# Recognition of a basic surface on mouse Rbm12b1 by an antibody Fv

The surface covered by the antibody lay across strands and neighbouring loops of mouse RNA-binding protein 12B-A (Rbm12b1). It was rich in arginine and lysine, which offer charged tips for salt bridges and long stems for aromatic rings to lie against.

Target sequence: FYVHLKNLSLNTNKRDLRNLFRDTDLTNDQIKFVYKDERRTRYAFVMFKNQKDYNTALGLHKTVLQYRPVLIDPVSR

Starting Fv: VH: QVQLVQSGAEVKKPGASVKVSCKGSGYTFTDYYMHWVRQAPGQRLEWIGEINPYSGDTKYNQKFKGRVTLTVDISASTAYMELSSLRSEDTAVYYCARDEGYSDAFDIWGQGTLVTVSS VL: DVVMTQSPLSLPVTPGEPASISCRSSQSLVYSEGYTYLSWYLQKPGQSPQLLIYKVSNRDSGVPDRFSGSGSGTDFTLKISRVEAEDVGVYYCMQGTHWPYTFGQGTKVEIK

The predicted pose of the binder on its target:
């Protein structure tokens, strides 16, 4: 179960994301920031281990984190 | 509102250096990459380099590597571009530009700084 | 470096009529995560460039909907559905997929 995070602050770290998703069972190895040319982008992927946590995460779409509404989309294959 | 204000025009001799400033206001300075772009008379825009104001990390167009240095003063919300060993071919308008993402969209540009290099 | 080629370089237009500007890249602009970093800028006489379109087809905030972008891979188009007098200036495409980032030569749009 993967979600695509968009519009992140360039300064967002894994602790910030664990706090955003605090109602889920999320660990750092489930979080992958997207880099372009070895530079941080505003994108990340997060894997959830079950449907409940995945649905909880999707429900946080547009939650403000570090002054930016985080966009949270399902990942399609 | 969100704006980038650059330092004034410069006249330099070949071999000198120039340092152009770019002050950002109305936004969180450290949350956006800053780019520098120049436009020689009658020529296309040319990317010079970028800086992450939070980390200080830089990346330069290899055409300018060794002659250009990008820096920031976070407390002043100001980015700087220094170009050394100036040649007449460096005569151009120099712009700073804010990047909304990363190489995604230069959404805010400074007013430009004319640098003239002549003997 | 990725070469960006615009056509036409000069585009005289009659107000109220459509305009179309082509931008072609020497390499695909699709990055590995699937996004295409192609943007369009307008530089009005005596002004700095201003963003119109980013990632091929997304209008920047405040840009009129008469501006639209399309294309994929190496071929991209900016369209103006009905040109207005305020649209005069030089239009540039830029690629941000490959380092170093590069611009097209520009297309000068003017009222005939």
């Amino acid at each position: 179960f993967y979600v695509h995070l968009k519009n992140l602050s360039l300064n967002t770290n894994k602790r910030d994301l664990r706090n955003l998703f605090r109602d889920t069972d999320l660990t750092n190895d489930q979080i992958k920031f997207v880099y372009k040319d070895e530079r941080r982008t505003r994108y990340a992927f997060v894997m959830f281990k079950n449907q409940k946590d995945y649905n909880t995460a999707l429900g946080l779409h547009k939650t403000v984190l570090q002054y930016r509404p985080v966009l949270i989309d399902p990942v399609s294959r | 509102q969100v704006q980038l204000v650059q330092s004034g025009a410069e006249v330099k001799k070949p071999g000198a250096s120039v340092k152009v400033s770019c002050k950002g206001s109305g936004y969180t300075f450290t949350d956006y990459y800053m780019h520098w772009v120049r436009q020689a008379p009658g020529q296309r825009l040319e990317w010079i380099g970028e800086i992450n104001p939070y980390s200080g990390d830089t990346k330069y167009n290899q055409k300018f590597k060794g002659r250009v240095t990008l820096t920031v003063d976070i407390s002043a919300s100001t980015a700087y571009m220094e170009l050394s060993s100036l040649r007449s071919e460096d005569t151009a308008v120099y712009y700073c530009a804010r990047d909304e993402g990363y190489s995604d969209a230069f959404d805010i540009w400074g007013q430009g700084t004319l640098v003239t290099v002549s003997s | 470096d990725v070469v960006m080629t615009q056509s036409p370089l000069s585009l005289p237009v009659t107000p109220g009529e459509p305009a179309s500007i082509s931008c072609r890249s020497s390499q695909s602009l699709v990055y590995s995560e699937g996004y295409t970093y192609l943007s369009w800028y307008l530089q009005k006489p005596g002004q700095s460039p201003q963003l119109l379109i980013y990632k091929v087809s997304n209008r920047d905030s405040g840009v009129p909907d008469r501006f639209s972008g399309s294309g994929s891979g190496t071929d991209f188009t900016l369209k103006i559905s009905r040109v207005e007098a305020e649209d005069v200036g030089v239009y540039y495409c830029m690629q941000g997929t490959h380092w170093p980032y590069t611009f097209g030569q520009g297309t000068k749009v003017e009222i005939k």

Every structure and binding outcome here came from prediction, and none from measurement. Numbering is sequential along each chain, and antibody residues are marked heavy or light.

In the starting model, heavy Asp31 formed salt bridges with target Arg42 and Arg68, and heavy Glu50 paired with target Arg39. Heavy Tyr33 rested on target Leu10 and Arg39, while light Tyr31 and Tyr37 lay against target Lys36. Each trial mutated the template, meaning the best design so far, and was judged against it.

## 1. Heavy G101D/S103Y

Both mutations fell in CDR-H3, where heavy Gly101 grazed target Arg42 and heavy Ser103 had no lasting contact. Computed binding probably went down, and the template was kept. The mutant could not be placed reliably on the target, leaving the cause unknown.

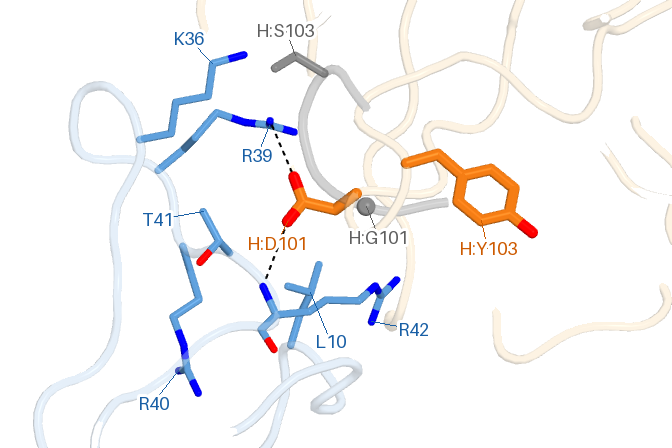
Heavy G101D/S103Y, with old side chains in gray, new ones in orange, and target residues including Arg39, Arg40 and Arg42 in blue. Here and below, any dashes link polar atoms that lie close in one sampled model; the description keeps to bonds found in a majority of the models.

## 2. Heavy S103Y and light S39N

Neither heavy Ser103 nor light Ser39, in CDR-L1, engaged the target consistently. Replacing them sent computed binding down, so the pair was dropped. No dependable binding mode emerged to explain the loss.

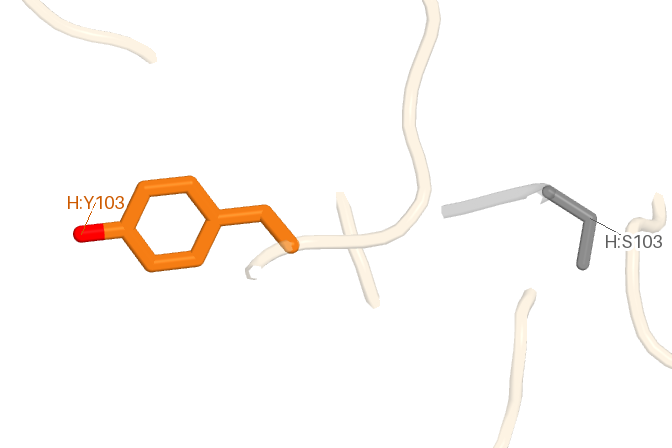
Heavy S103Y, with the old antibody overlaid on the new pose and no target residue near enough to draw.

## 3. Heavy S103F

Phenylalanine alone replaced the noncontacting heavy Ser103. Computed binding stayed about level, and the template stood. The ring found no steady partner, although light Trp99 gained contact with target Asp37 and Arg39. Bulk at heavy position 103 seemed tolerable but unproductive.

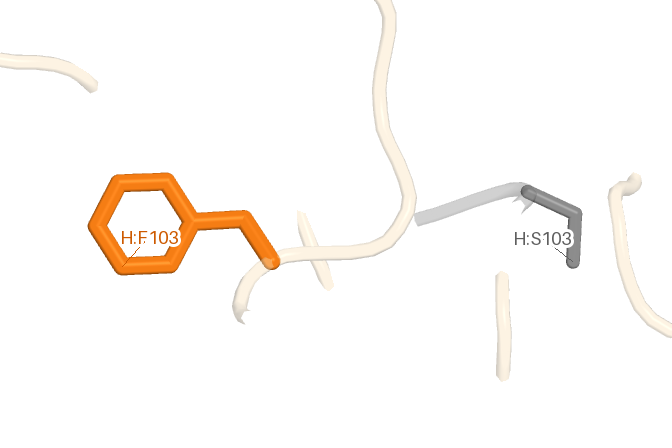
Heavy S103F, with the old antibody superimposed on the new pose and no target residue within drawing range.

## 4. Heavy S103Y/D104H

These adjacent CDR-H3 residues both lacked a regular target partner. Computed binding went down, and the mutant, which had no reliable pose, was discarded. Removing an acid near a basic surface may have hurt, but D104H was not tested separately.

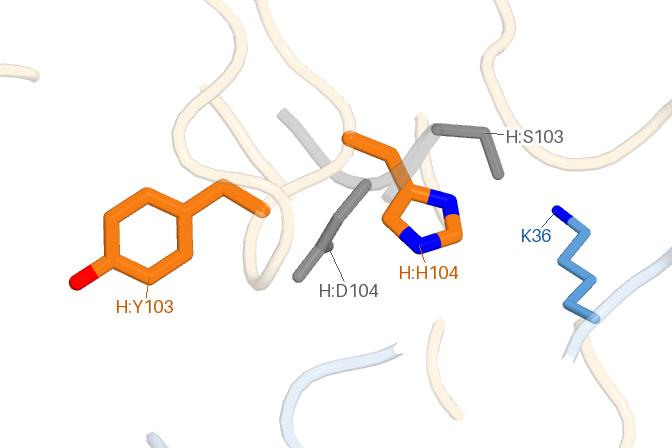
Heavy S103Y/D104H with target Lys36.

## 5. Heavy Y54S/D57Y/S103Y and light E33Y/Y35N

In CDR-H2, heavy Tyr54 lay against target Asn11, and in CDR-L1, light Tyr35 met target His4 and Tyr43. Heavy Asp57, heavy Ser103 and light Glu33 made no persistent contact. With these five mutations computed binding went up, and the mutant became the template.

Heavy Tyr57 now covered target Glu38 and Arg39, light Tyr33 reached target Phe45, and heavy Thr30 hydrogen-bonded to target Asn11. Heavy Ser54 only brushed target Leu10 and Asn11, while heavy Tyr103 and light Asn35 were unengaged. The new aromatic contacts plausibly outweighed those lost, though no single mutation could be credited.

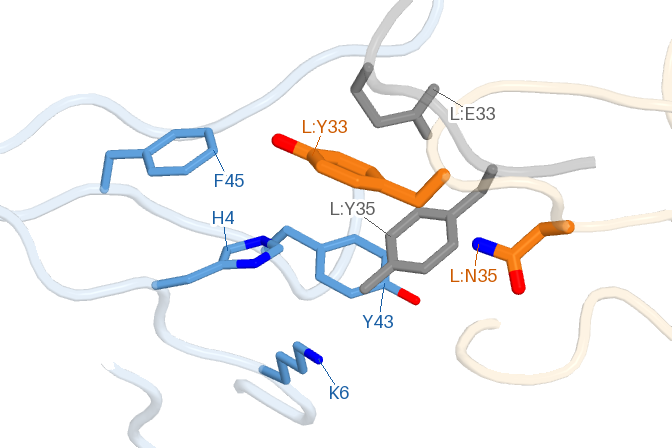
Light E33Y/Y35N with target His4, Lys6, Tyr43 and Phe45.

## 6. Heavy Y102W and light Y33E/N35Y

Heavy Tyr102 in CDR-H3 lay against target Lys6, Asn7 and Tyr43. Its enlargement was combined with reversion of light Tyr33, which touched target Phe45, and the idle light Asn35. Computed binding hardly moved, and the template was retained.

Heavy Trp102 exchanged target Tyr43 for Leu71, while light Glu33 and Tyr35 merely skimmed target His4 and Tyr43, respectively. Either the reverted positions mattered little or the tryptophan may have offset their loss.

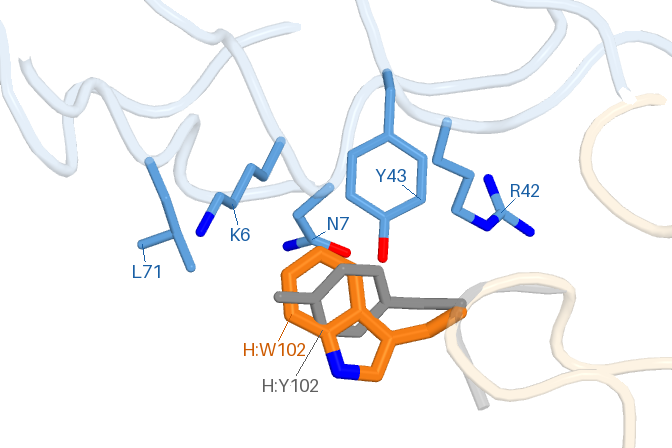
Heavy Y102W with target Lys6, Asn7, Arg42, Tyr43 and Leu71.

## 7. Light Y31W

Light Tyr31 in CDR-L1 rested on target Lys36. Tryptophan left computed binding essentially unchanged and was not adopted. It kept that contact and added target Val34, while light Asn35 gained a hydrogen bond to target Tyr43. Tyrosine apparently supplied enough aromatic surface already.

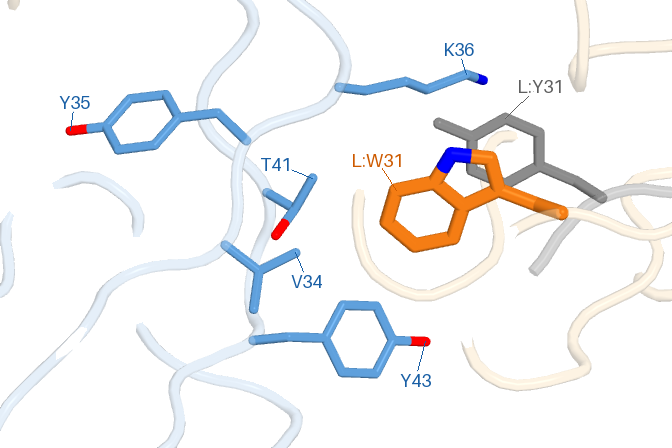
Light Y31W with target residues including Val34, Lys36 and Tyr43.

## 8. Heavy Y57W/K59Y

In CDR-H2, heavy Tyr57 covered target Glu38 and Arg39, whereas heavy Lys59 had no stable partner. Computed binding went down sharply, and the pair was rejected. Without a trustworthy pose, the loss could not be traced to either mutation.

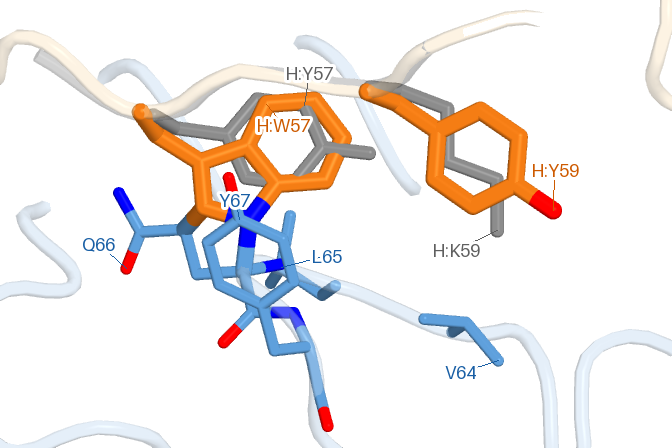
Heavy Y57W/K59Y, with the old antibody overlaid on the new pose, beside target Val64, Leu65, Gln66 and Tyr67.

## 9. Heavy T28Y/Y57W and light K55G

Heavy Thr28 in CDR-H1 grazed target Asn11 and Tyr67, and heavy Tyr57 lay over target Glu38 and Arg39. Light Lys55 in CDR-L2 no longer held its initial hydrogen bond to target Tyr43. This combination drove computed binding up and became the template.

Heavy Tyr28 settled against target Tyr67, heavy Trp57 kept its predecessor's partners, and heavy Asp31 added packing against target Arg68. Contact between the tyrosine rings may have helped, although it was not isolated. The result also suggested that the loss in trial 8 involved heavy K59Y, alone or together with the tryptophan.

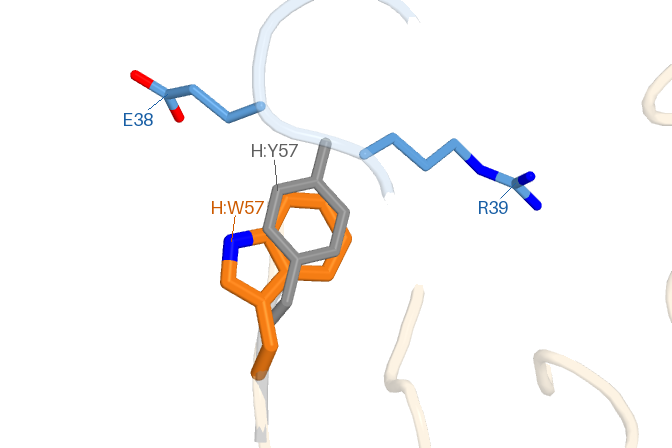
Heavy Y57W with target Glu38 and Arg39.

## 10. Heavy D99W/Y102A and light W99Y

In CDR-H3, heavy Asp99 formed a salt bridge with target Arg39, and heavy Tyr102 leaned on target Tyr43. Light Trp99 in CDR-L3 met target Asp37 and Arg39. Computed binding went down, leaving the template in place.

Heavy Trp99 touched target Arg39 but could not pair with its charge, heavy Ala102 scarcely reached target Asn7 and Arg42, and light Tyr99 retained target Asp37. Heavy Asp104 also lost its salt bridges to target Lys36 and Arg39. Weaker charge pairing and the missing heavy Tyr102 ring were likely causes, despite a new bridge from heavy Glu100 to target Arg42.

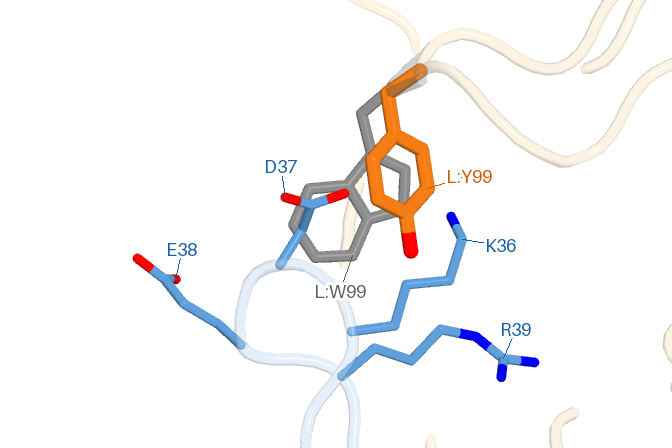
Light W99Y with target Lys36, Asp37, Glu38 and Arg39.

## 11. Light S39N/W99Y

Light Ser39 had no steady partner, while light Trp99 lay against target Asp37 and Arg39. Computed binding held roughly constant, so neither mutation was kept. Light Asn39 remained unengaged, and light Tyr99 touched the tryptophan's partners only faintly. The large ring seemed dispensable, pointing to the heavy mutations as the trouble in trial 10.

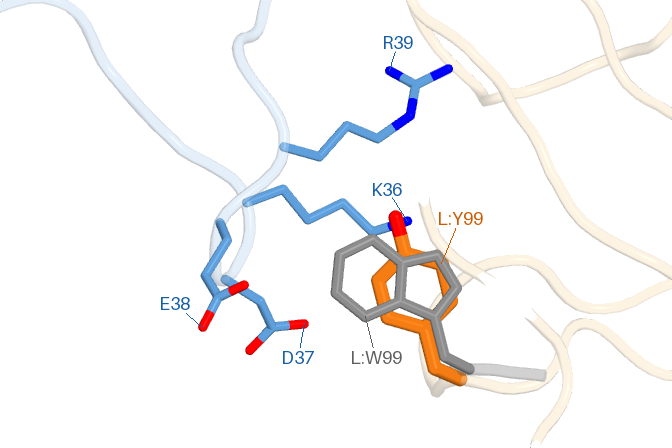
Light W99Y beside target Lys36 through Arg39.

## 12. Heavy Y28E

Glutamate replaced heavy Tyr28, which rested on target Tyr67. There was little change in computed binding, and the template kept its tyrosine. Heavy Glu28 gave up the ring contact and only brushed target Asn11, which argued against that contact as the main source of the gain in trial 9.

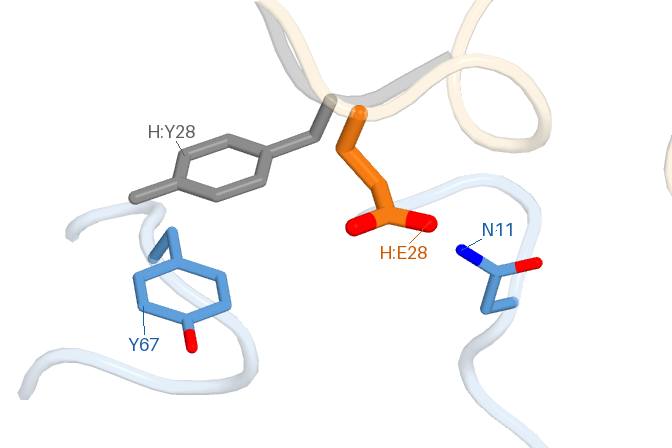
Heavy Y28E with target Asn11 and Tyr67.

## 13. Light G34D/H98R/W99Y

Light Gly34 in CDR-L1 and light His98 in CDR-L3 lacked lasting contacts, and light Trp99 met target Asp37 and Arg39. Computed binding came out about the same, and the template remained. Neither light Asp34 nor light Arg98 engaged the target, and light Tyr99 made only glancing contact. Elsewhere, heavy Tyr102 gained target Lys6 and heavy Tyr32 lost its hydrogen bond to target Arg68, shifts that may have balanced.

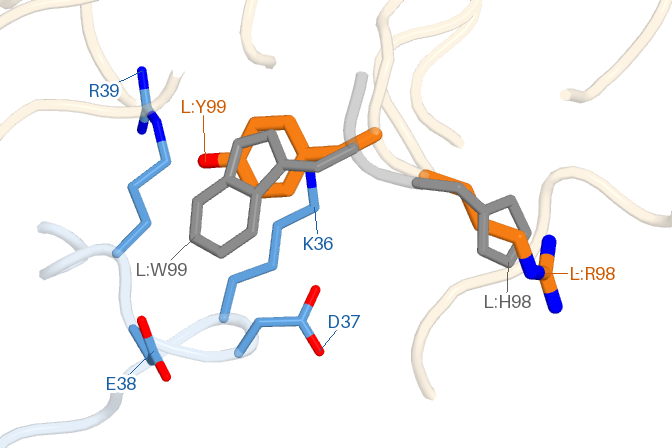
Light H98R/W99Y with target Lys36, Asp37, Glu38 and Arg39.

## 14. Light G34D/W99Y

The noncontacting light Gly34 was mutated again, along with light Trp99, which lay on target Asp37 and Arg39, but light His98 was left alone. Computed binding went up slightly, making this the template.

Light Asp34 found no steady partner, and light Tyr99 only skimmed target Asp37 and Arg39, so the contacts did not explain the gain. Extra negative charge may have suited the basic surface from a distance, an effect that light Arg98 could have cancelled in trial 13.

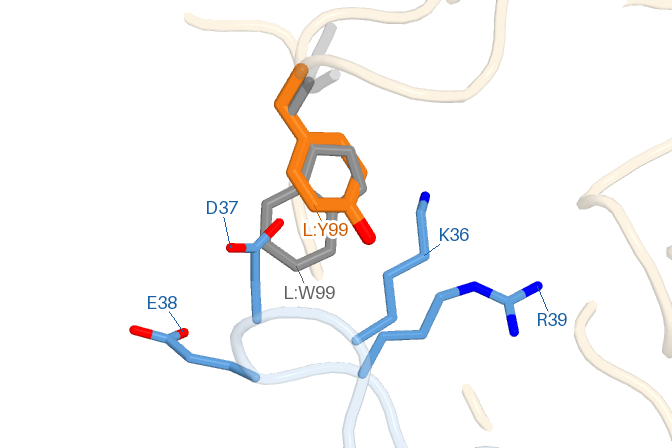
Light W99Y alongside target Lys36 through Arg39.

## The resulting design

The trial 14 design was the best overall, carrying heavy T28Y/Y54S/D57W/S103Y and light E33Y/G34D/Y35N/K55G/W99Y. Its computed binding was far above that of the starting Fv, and its interface was predicted with moderate confidence.

Final Fv: VH: QVQLVQSGAEVKKPGASVKVSCKGSGYYFTDYYMHWVRQAPGQRLEWIGEINPSSGWTKYNQKFKGRVTLTVDISASTAYMELSSLRSEDTAVYYCARDEGYYDAFDIWGQGTLVTVSS VL: DVVMTQSPLSLPVTPGEPASISCRSSQSLVYSYDNTYLSWYLQKPGQSPQLLIYGVSNRDSGVPDRFSGSGSGTDFTLKISRVEAEDVGVYYCMQGTHYPYTFGQGTKVEIK

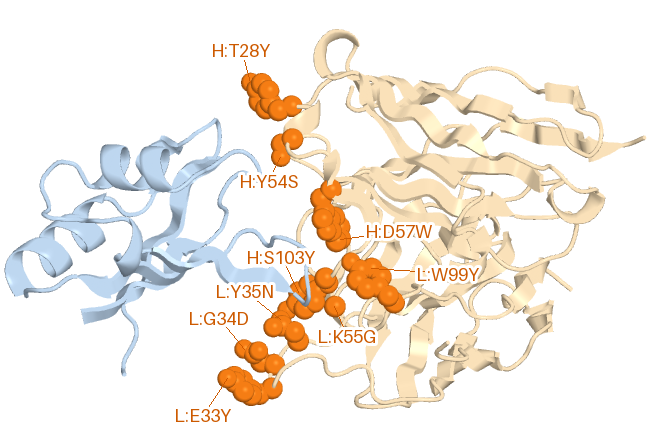
The whole final complex, with the target pale blue, the antibody pale orange and side chains that differ from the start as orange spheres.

## What the target wanted from a binder

The predictions favored acids facing the target's basic residues: heavy Asp31 for target Arg42 and Arg68, heavy Glu50 and Asp99 for target Arg39, and heavy Asp104 for target Lys36 and Arg39. Hydrogen bonds from heavy Thr30, heavy Tyr32 and the backbone of light Gly96 supplemented these pairs.

Around the charges, they favored aromatic rings: heavy Tyr33 on target Leu10 and Arg39, tyrosine or tryptophan at heavy position 57 over target Glu38 and Arg39, heavy Tyr102 on target Arg42 and Tyr43, and light Tyr31 and Tyr37 on target Lys36. Heavy position 28 and light position 99 were more permissive, and a larger ring at light position 31 brought no computed benefit.

The changes to avoid, each seen only in combination, were removal of the acids at heavy positions 99 and 104, heavy Y102A, heavy K59Y and, less certainly, heavy G101D.